The target was a MarR bacterial regulatory protein from Pseudomonadota, a member of a family of DNA-binding transcription factors. Its site comprised one face of a helix, the following loop and the start of the next helix. All structures and outcomes described here were computed, not measured in experiments.

Target sequence: MTRKKTSADKGLDFGILPSLAGYQLRLAQIAIFRDFAAALGEFDVTPGLFGVIVIIDANPGLKQSELARAAHLDRSTVVSVIDNLERRRLVERRPAENDRRSNALVLTPDGIALLKKLKRRVGEHEKRLVEHLSEEERVTLVTLLQKIFPEQR

Starting minibinder, 72 residues: MTKPDLKLLAKILIERAQFAKSQTKSKKKKKEFRQIMKIIRKLKKRVPYLTEEEAMDEFDEIFDMIDQVASQ

The predicted pose of the binder on its target:
């Protein structure tokens, strides 16, 4: 983790670290997680769980194996995530059209309602992250990150 | 940050370790990530008894552990 500078850290020489993209990305990741946790703590939803809910909402009828591939998660992790969502009654399995053995994932009405609240809170979180960036700078940042990590998309 | 916020941060770190574990084929690294997740779960149980600053110091150390294993 990269820490926010405190009064105790002022006066230290960080050498080449501030000039390294990897160092800055590490600082940003920790700060992002702290802000996300503050924004979403009352809903008990992690970034990964939010992503899964979004994917299921956008792809009604998705199978667990397809979800695992889309989210880049191993099978046991996806099973655990779906079990969590089912226990909360946010997701249910539905028979696919003309295929009674196919388990299609869909959001319940409670899941849809929760997602609406989550999108607002994530939007507020995202707005804070980029509050000092112009729209052009935000688009450039996303583009540059995709260049650095191209294998995922 | 409130106690629910700090508990969620612990869950986010577990999720990060789980994701890192899924990205490697190394059985040694998978074992190390599982050990880190156990440490985080124990920390999560202690969160109600820690100040925000104390909890964040421990979370920072966990971040370092995950990064060290991932970069091996």
């Amino acid at each position: 983790m990269t820490r926010k500078k405190t009064s105790a850290d002022k006066g230290l020489d960080f050498g080449i670290l501030p000039s390294l993209a990897g160092y800055q990305l590490r600082l940003a990741q920790i700060a992002i997680f702290r802000d996300f946790a503050a924004a979403l703590g009352e809903f008990d939803v992690t970034p990964g769980l939010f992503g899964v809910i979004v994917i299921i909402d956008a792809n009604p009828g998705l199978k667990q194996s397809e979800l695992a591939r889309a989210a880049h998660l191993d099978r046991s992790t996806v099973v655990s995530v779906i079990d969590n969502l089912e226990r909360r009654r946010l997701v249910e399995r539905r028979p696919a059209e003309n295929d009674r053995r196919s388990n299609a994932l869909v959001l319940t009405p409670d899941g849809i309602a929760l997602l609406k609240k989550l999108k607002r809170r994530v939007g507020e979180h995202e707005k804070r992250l980029v509050e000092h960036l112009s729209e052009e700078e935000r688009v450039t940042l996303v583009t540059l990150l995709q260049k650095i990590f191209p294998e995922q998309r | 940050m409130t106690k629910p916020d700090l508990k969620l941060l612990a869950k986010i770190l577990i999720e990060r370790a789980q994701f890192a574990k899924s990205q490697t084929k190394s059985k040694k690294k998978k074992k190390e990530f599982r050990q880190i997740m156990k440490i985080i779960r124990k920390l999560k149980k202690r969160v109600p008894y820690l100040t925000e600053e104390e909890a964040m110091d421990e979370f920072d150390e966990i971040f370092d552990m995950i990064d060290q294993v991932a970069s091996q």

The binder's first helix laid L8, L9 and I12 along the target surface from F33 to P47, while binder E15 hydrogen-bonded to target T46, G48 and L49. From the third helix, binder F63 met target Q29, I30 and F33, and binder D64 and D67 formed salt bridges with target R26.

The mutant R16H/Q68E ranked better than the starting design. In the first helix, histidine gave up the arginine's hydrogen bond to target Q29 but stayed against target F33. Binder P4 gained contact with target R34, and binder I12 with target F36. Position 68 had no lasting contact in either form. The shorter histidine may have let the helix settle closer, although neither edit was tested alone. Both were carried forward.

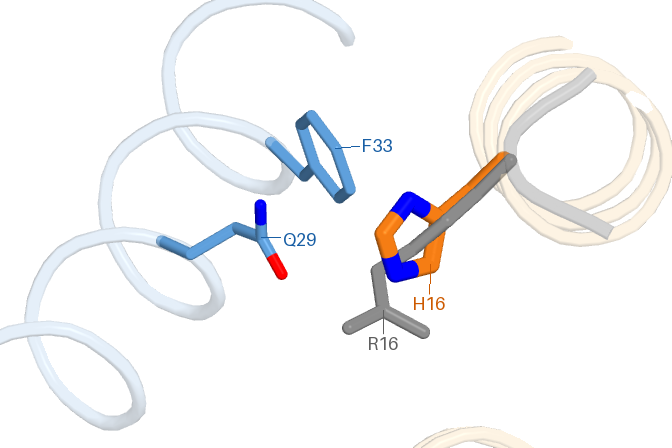
R16H beside target Q29 and F33, with the old side chain in gray, the new one in orange and target residues in blue. The close-ups each come from a single predicted structure, whose polar contacts are dashed; a bond that most other predictions lack is treated as absent in the text.

T2F/E15L ranked far worse than the best design so far and could not be placed reliably on the target. Binder T2 had only grazed target A38, whereas E15 had hydrogen-bonded to target T46 and the backbone of G48 and L49. A carboxylate suits the exposed amide groups at the start of a helix, and leucine's inability to accept those bonds was the likelier cause.

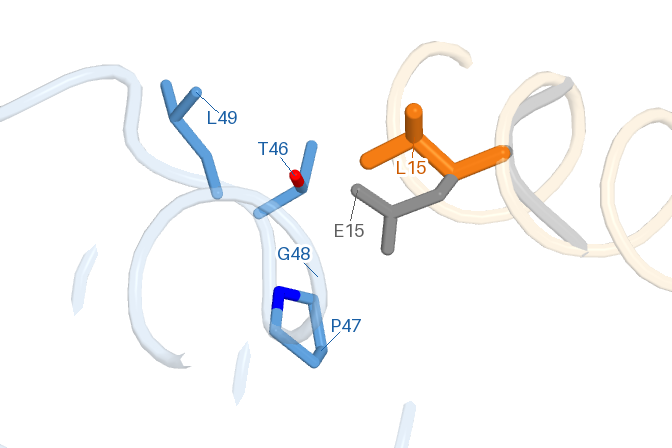
E15L laid onto the earlier design's pose, with target T46, P47, G48 and L49.

L13M/F19H brought a large predicted loss, leaving the binding arrangement uncertain. In the first helix, binder L13 had brushed target F33, and F19 had rested against target H72. A more flexible chain and a more polar ring may have disturbed local packing, but these modest contacts did not explain so large an effect.

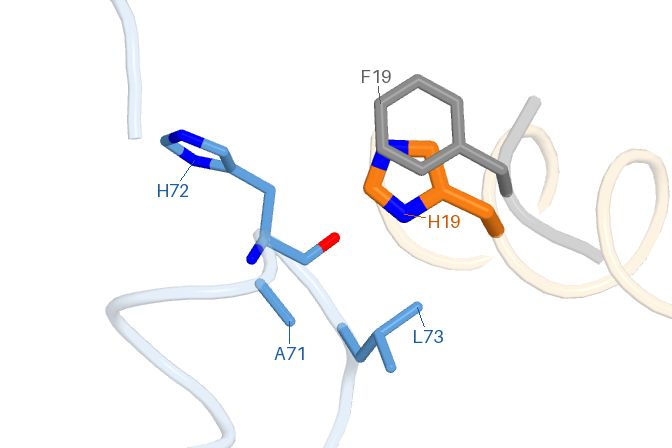
F19H superimposed on the earlier design's pose, near target A71, H72 and L73.

I12A/F19L ranked worse. Binder I12 had filled a largely hydrophobic patch formed by target F33, F36, A37, T46 and P47, of which alanine reached only F33. Binder L8 and L9 also lost contact with target A37. Since leucine at position 19 still met target H72, an underfilled patch at position 12 was the more plausible explanation.

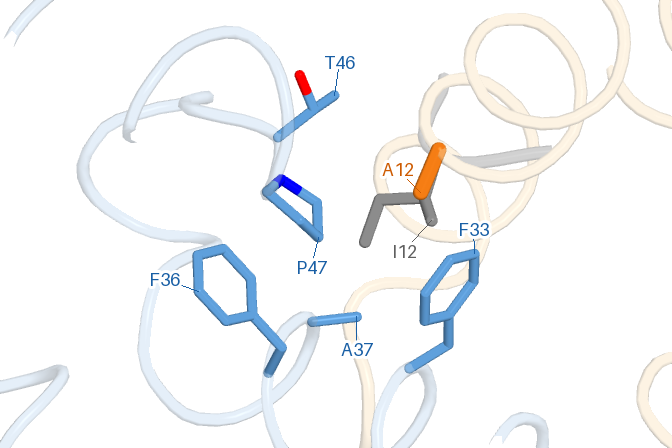
I12A among target F33, F36, A37, T46 and P47.

D57Y/D60Q left the ranking essentially unchanged and was not retained. In the third helix, binder D57 had scarcely reached target R3, and tyrosine found no regular partner. Glutamine at position 60 replaced a salt bridge to target R34 with a faint contact to I30, and the bridge from binder D67 to target R26 also disappeared. These charge pairs therefore seemed dispensable.

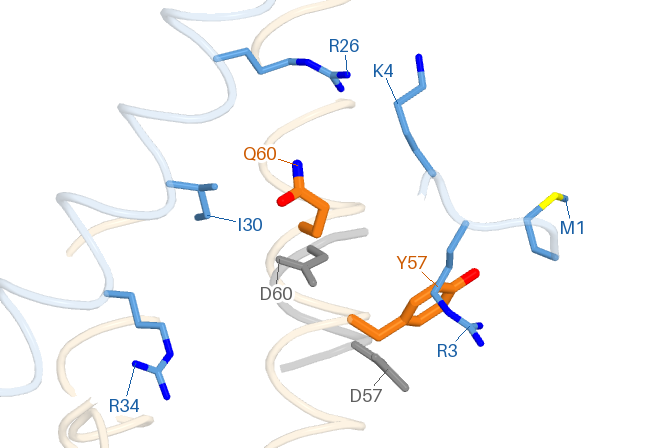
D57Y/D60Q with target residues including R3, R26, I30 and R34.

For P4M/E15L, the predicted loss was large, and no dependable complex emerged. Binder P4 had lain against target R34, and the edit at E15 again removed the group that bonded to target T46, G48 and L49. The same outcome with a different companion edit strengthened the case against E15L.

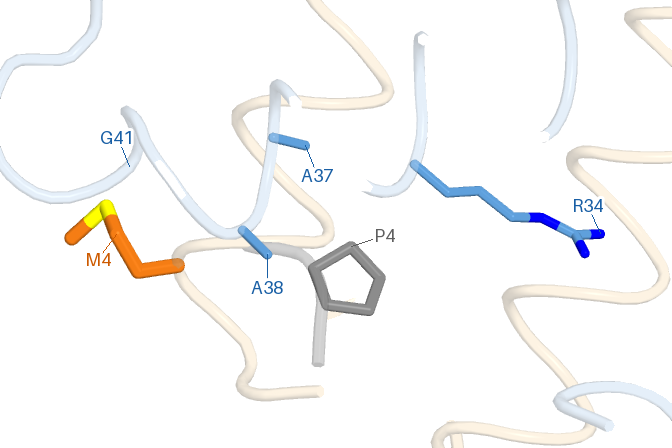
P4M laid onto the earlier design's pose, with target R34, A37, A38 and G41.

P4K/H16Q ranked about level with the best design so far, which stayed in place. Lysine lost the proline's contact with target R34 and only skimmed G41, while glutamine preserved the contact with target F33. Nearby contacts shifted, and binder I12 no longer met target F36. Position 16 apparently did not require a ring.

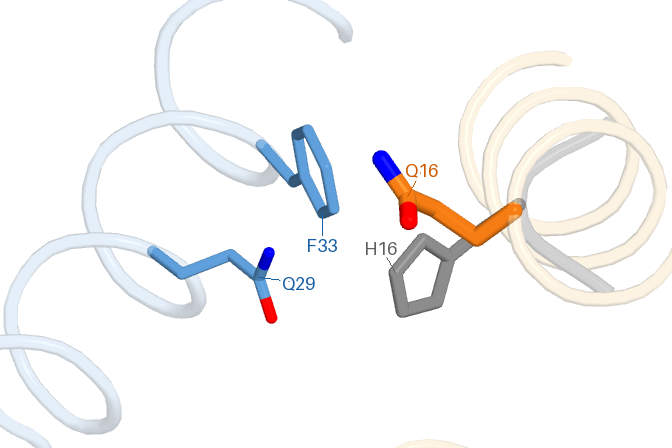
H16Q beside target Q29 and F33.

I12L/D60E produced a predicted loss. Leucine kept most of the isoleucine's partners but missed target A37. Glutamate lost the salt bridge to target R34 and made only glancing contacts, and new interactions of binder S22 with target L73 and D74 did not compensate. Because that bridge had been lost before without penalty, the altered branching at position 12 was the stronger suspect.

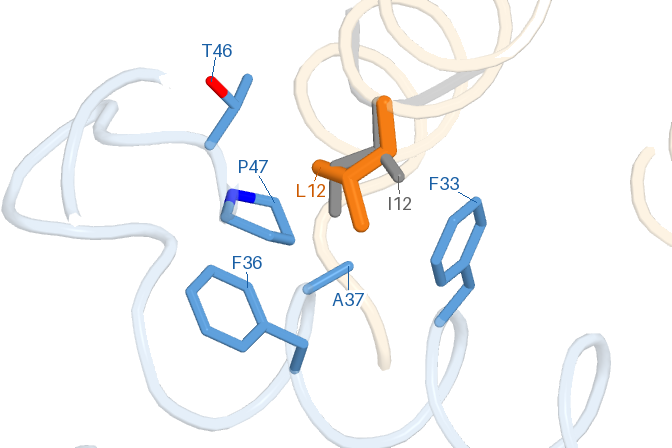
I12L among target F33, F36, A37, T46 and P47.

The mutant L9W/D64E ranked worse. Tryptophan remained on target F33 but exchanged A37 for R34, and glutamate failed to preserve the salt bridge to target R26. Binder F19 also left target H72. The bulky indole may have displaced the first helix, or the longer acid may have fitted poorly; the two effects could not be separated.

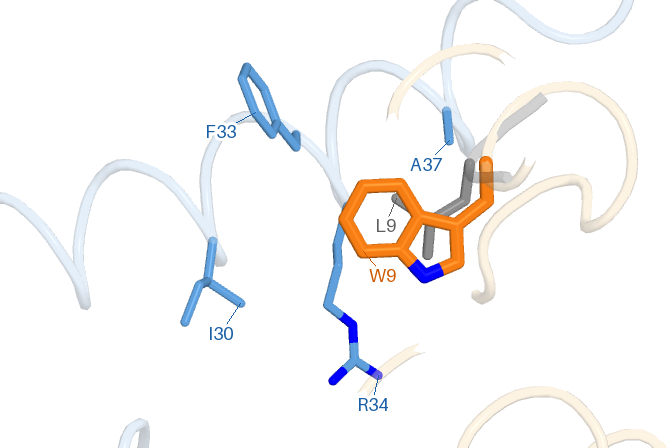
L9W with target I30, F33, R34 and A37.

F19Q/D60W ranked far worse, with no trustworthy placement on the target. The edits removed the ring that had met target H72 and the acid that had paired with target R34. Tryptophan may have been too large where glutamine had been tolerated. Alternatively, a polar residue at binder position 19 may have been harmful, as the mutant containing F19H also suggested.

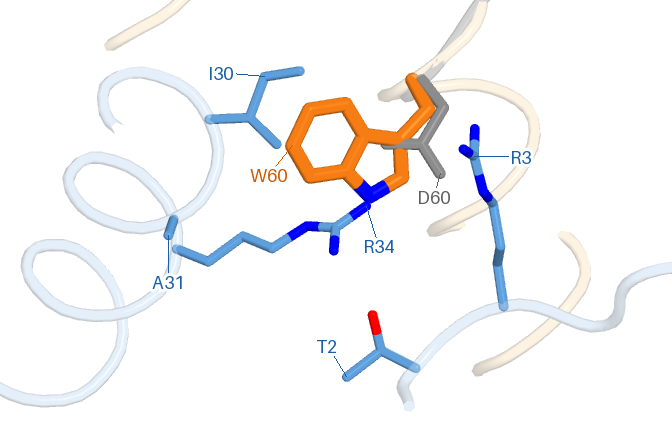
D60W superimposed on the earlier design's pose, with target residues including I30, A31 and R34.

D5G/D67Q gave a predicted gain. Binder D5 had made a backbone hydrogen bond with target A37 and touched G41, whereas glycine only brushed them. Glutamine reduced the salt bridge with target R26 to a slight contact. Meanwhile, binder M1 settled against target R34 and A37, and binder L8 against target G41, although binder P4 and F19 lost contacts. Glycine may have allowed the binder's N-terminus to reseat, but its contribution was not isolated. This mutant became the best design so far.

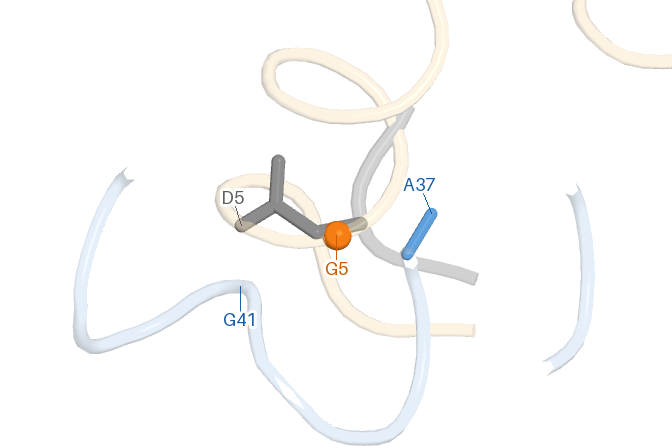
D5G beside target A37 and G41.

The binder edits R34K/F63M made no appreciable difference to the ranking and were set aside. Binder position 34, in the second helix, had no persistent target contact before or after. Methionine at position 63 still covered target Q29, I30 and F33, losing only R26, which suggested that a flexible hydrophobic chain could stand in for the ring.

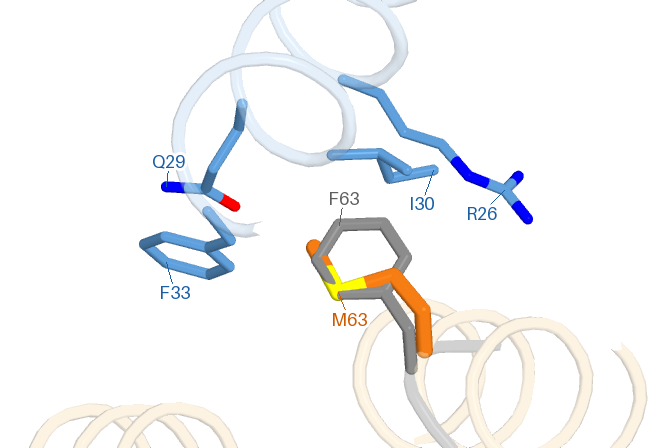
F63M with target R26, Q29, I30 and F33.

L13E/E15N led to a large predicted loss and an unresolved binding arrangement. Glutamate put a charge where binder L13 had leaned on target F33. Asparagine at position 15 could form hydrogen bonds, but it was shorter than glutamate and uncharged, and probably served the backbone of target G48 and L49 less well. Either edit could have been responsible.

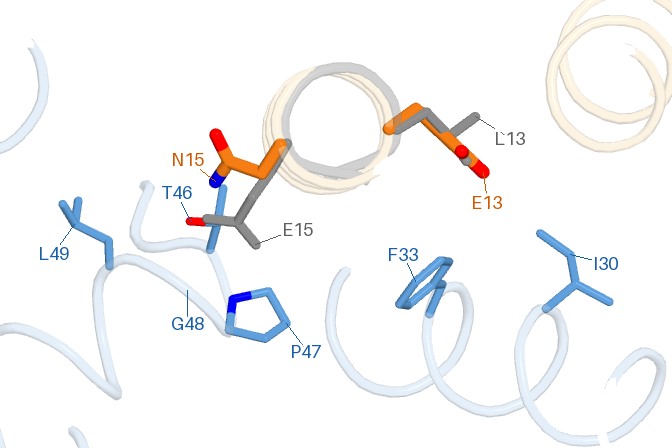
L13E/E15N laid onto the earlier design's pose, with target residues including F33, T46, G48 and L49.

E15H/H16F ranked far worse, and its position on the target could not be established. Phenylalanine might in principle have suited target F33, which binder H16 had contacted. Histidine at position 15, however, was unlikely to reproduce the carboxylate's bonds to target T46, G48 and L49, consistent with the other replacements of E15.

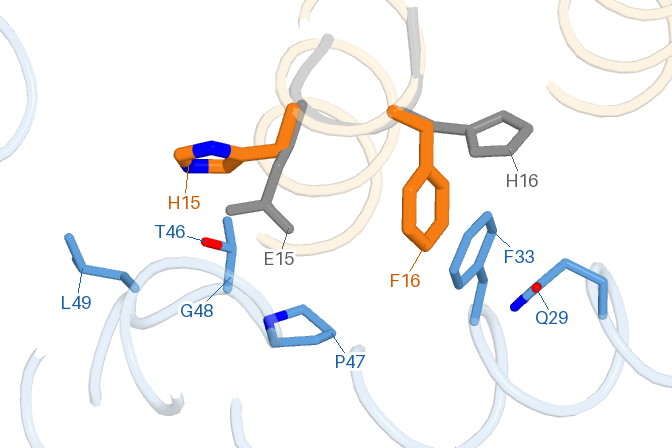
E15H/H16F superimposed on the earlier design's pose, with target residues including F33, T46, G48 and L49.

With L8D/I12V came a large predicted loss. Binder L8 had nestled against target A37, L40, G41, D44, V45 and T46, but aspartate retained only A37 and G41. Valine at position 12 no longer reached target F36 or A37. Both edits reduced hydrophobic coverage, and the new acid may also have been repelled by target D44.

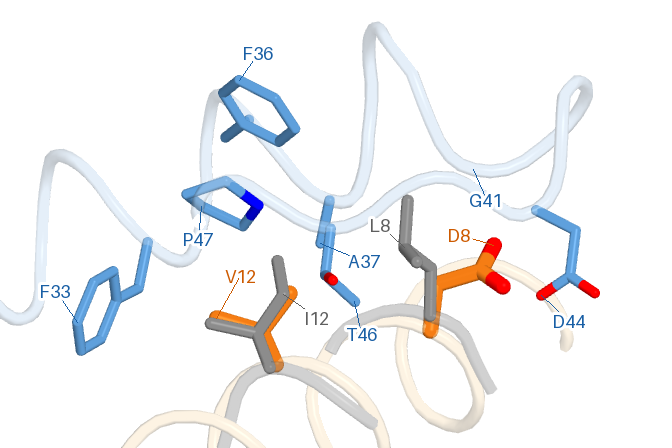
L8D/I12V with target residues including F33, F36, A37, G41 and D44.

P4K/M56L ranked better, and both edits were kept. Lysine, like the proline before it, only grazed target G41 and E42, while leucine in the third helix took over the methionine's contact with target R34. The contacts thus did not explain the gain. Attraction to target E42 or the lower flexibility of leucine might have contributed.

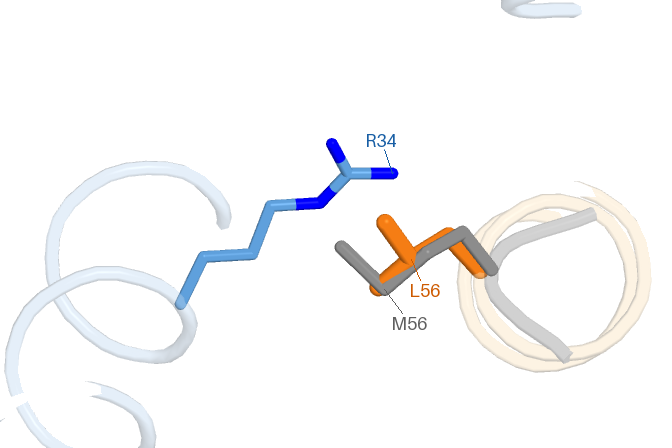
M56L beside target R34.

Q18S/D57A was neutral in the ranking and was not adopted. In the first helix, binder Q18 had made marginal contact with target D74 and T77, and serine still brushed T77. Position 57 engaged the target in neither form, so both positions appeared peripheral.

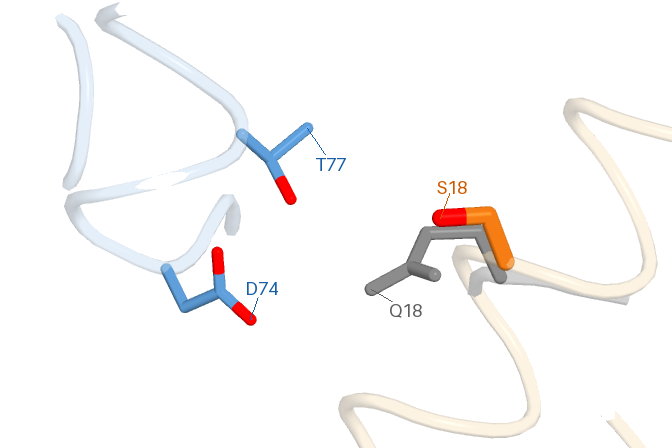
Q18S near target D74 and T77.

The best design overall carried P4K/D5G/R16H/M56L/D67Q/Q68E. It ranked far better than the starting design, and its interface was predicted with confidence.

Final sequence: MTKKGLKLLAKILIEHAQFAKSQTKSKKKKKEFRQIMKIIRKLKKRVPYLTEEEALDEFDEIFDMIQEVASQ

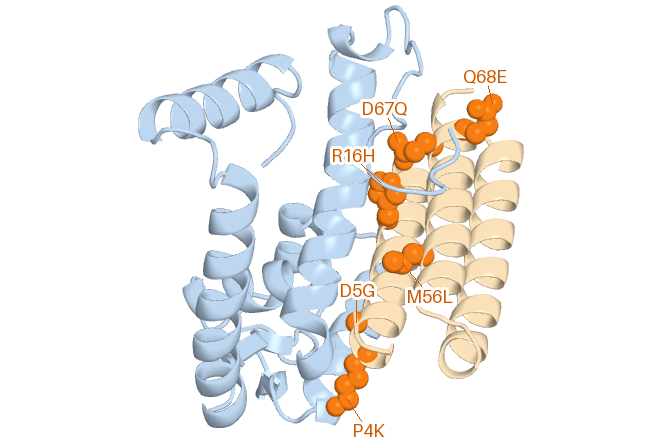
The final complex, with the target in pale blue, the binder in pale orange and side chains that differ from the start as orange spheres.

Although paired edits left individual roles a matter of inference, the predictions favored an interface built around binder positions 8, 12 and 15. They favored leucine at 8 against the target's helix end and loop, isoleucine at 12 in the patch between target F33 and P47, and glutamate at 15 bonded to target T46 and the backbone of G48 and L49. Around target F33, they supported leucines at binder positions 9 and 13, histidine or glutamine at 16, and phenylalanine or methionine at 63. Lysine at 4, glycine at 5 and leucine at 56 accompanied gains, while the salt bridges from binder positions 60 and 67 appeared optional. The changes to avoid, on this computed evidence, were replacing E15, shrinking or reshaping I12, and placing an acid at 8 or 13, along with, less certainly, tryptophan at 9 or 60 and a polar residue at 19.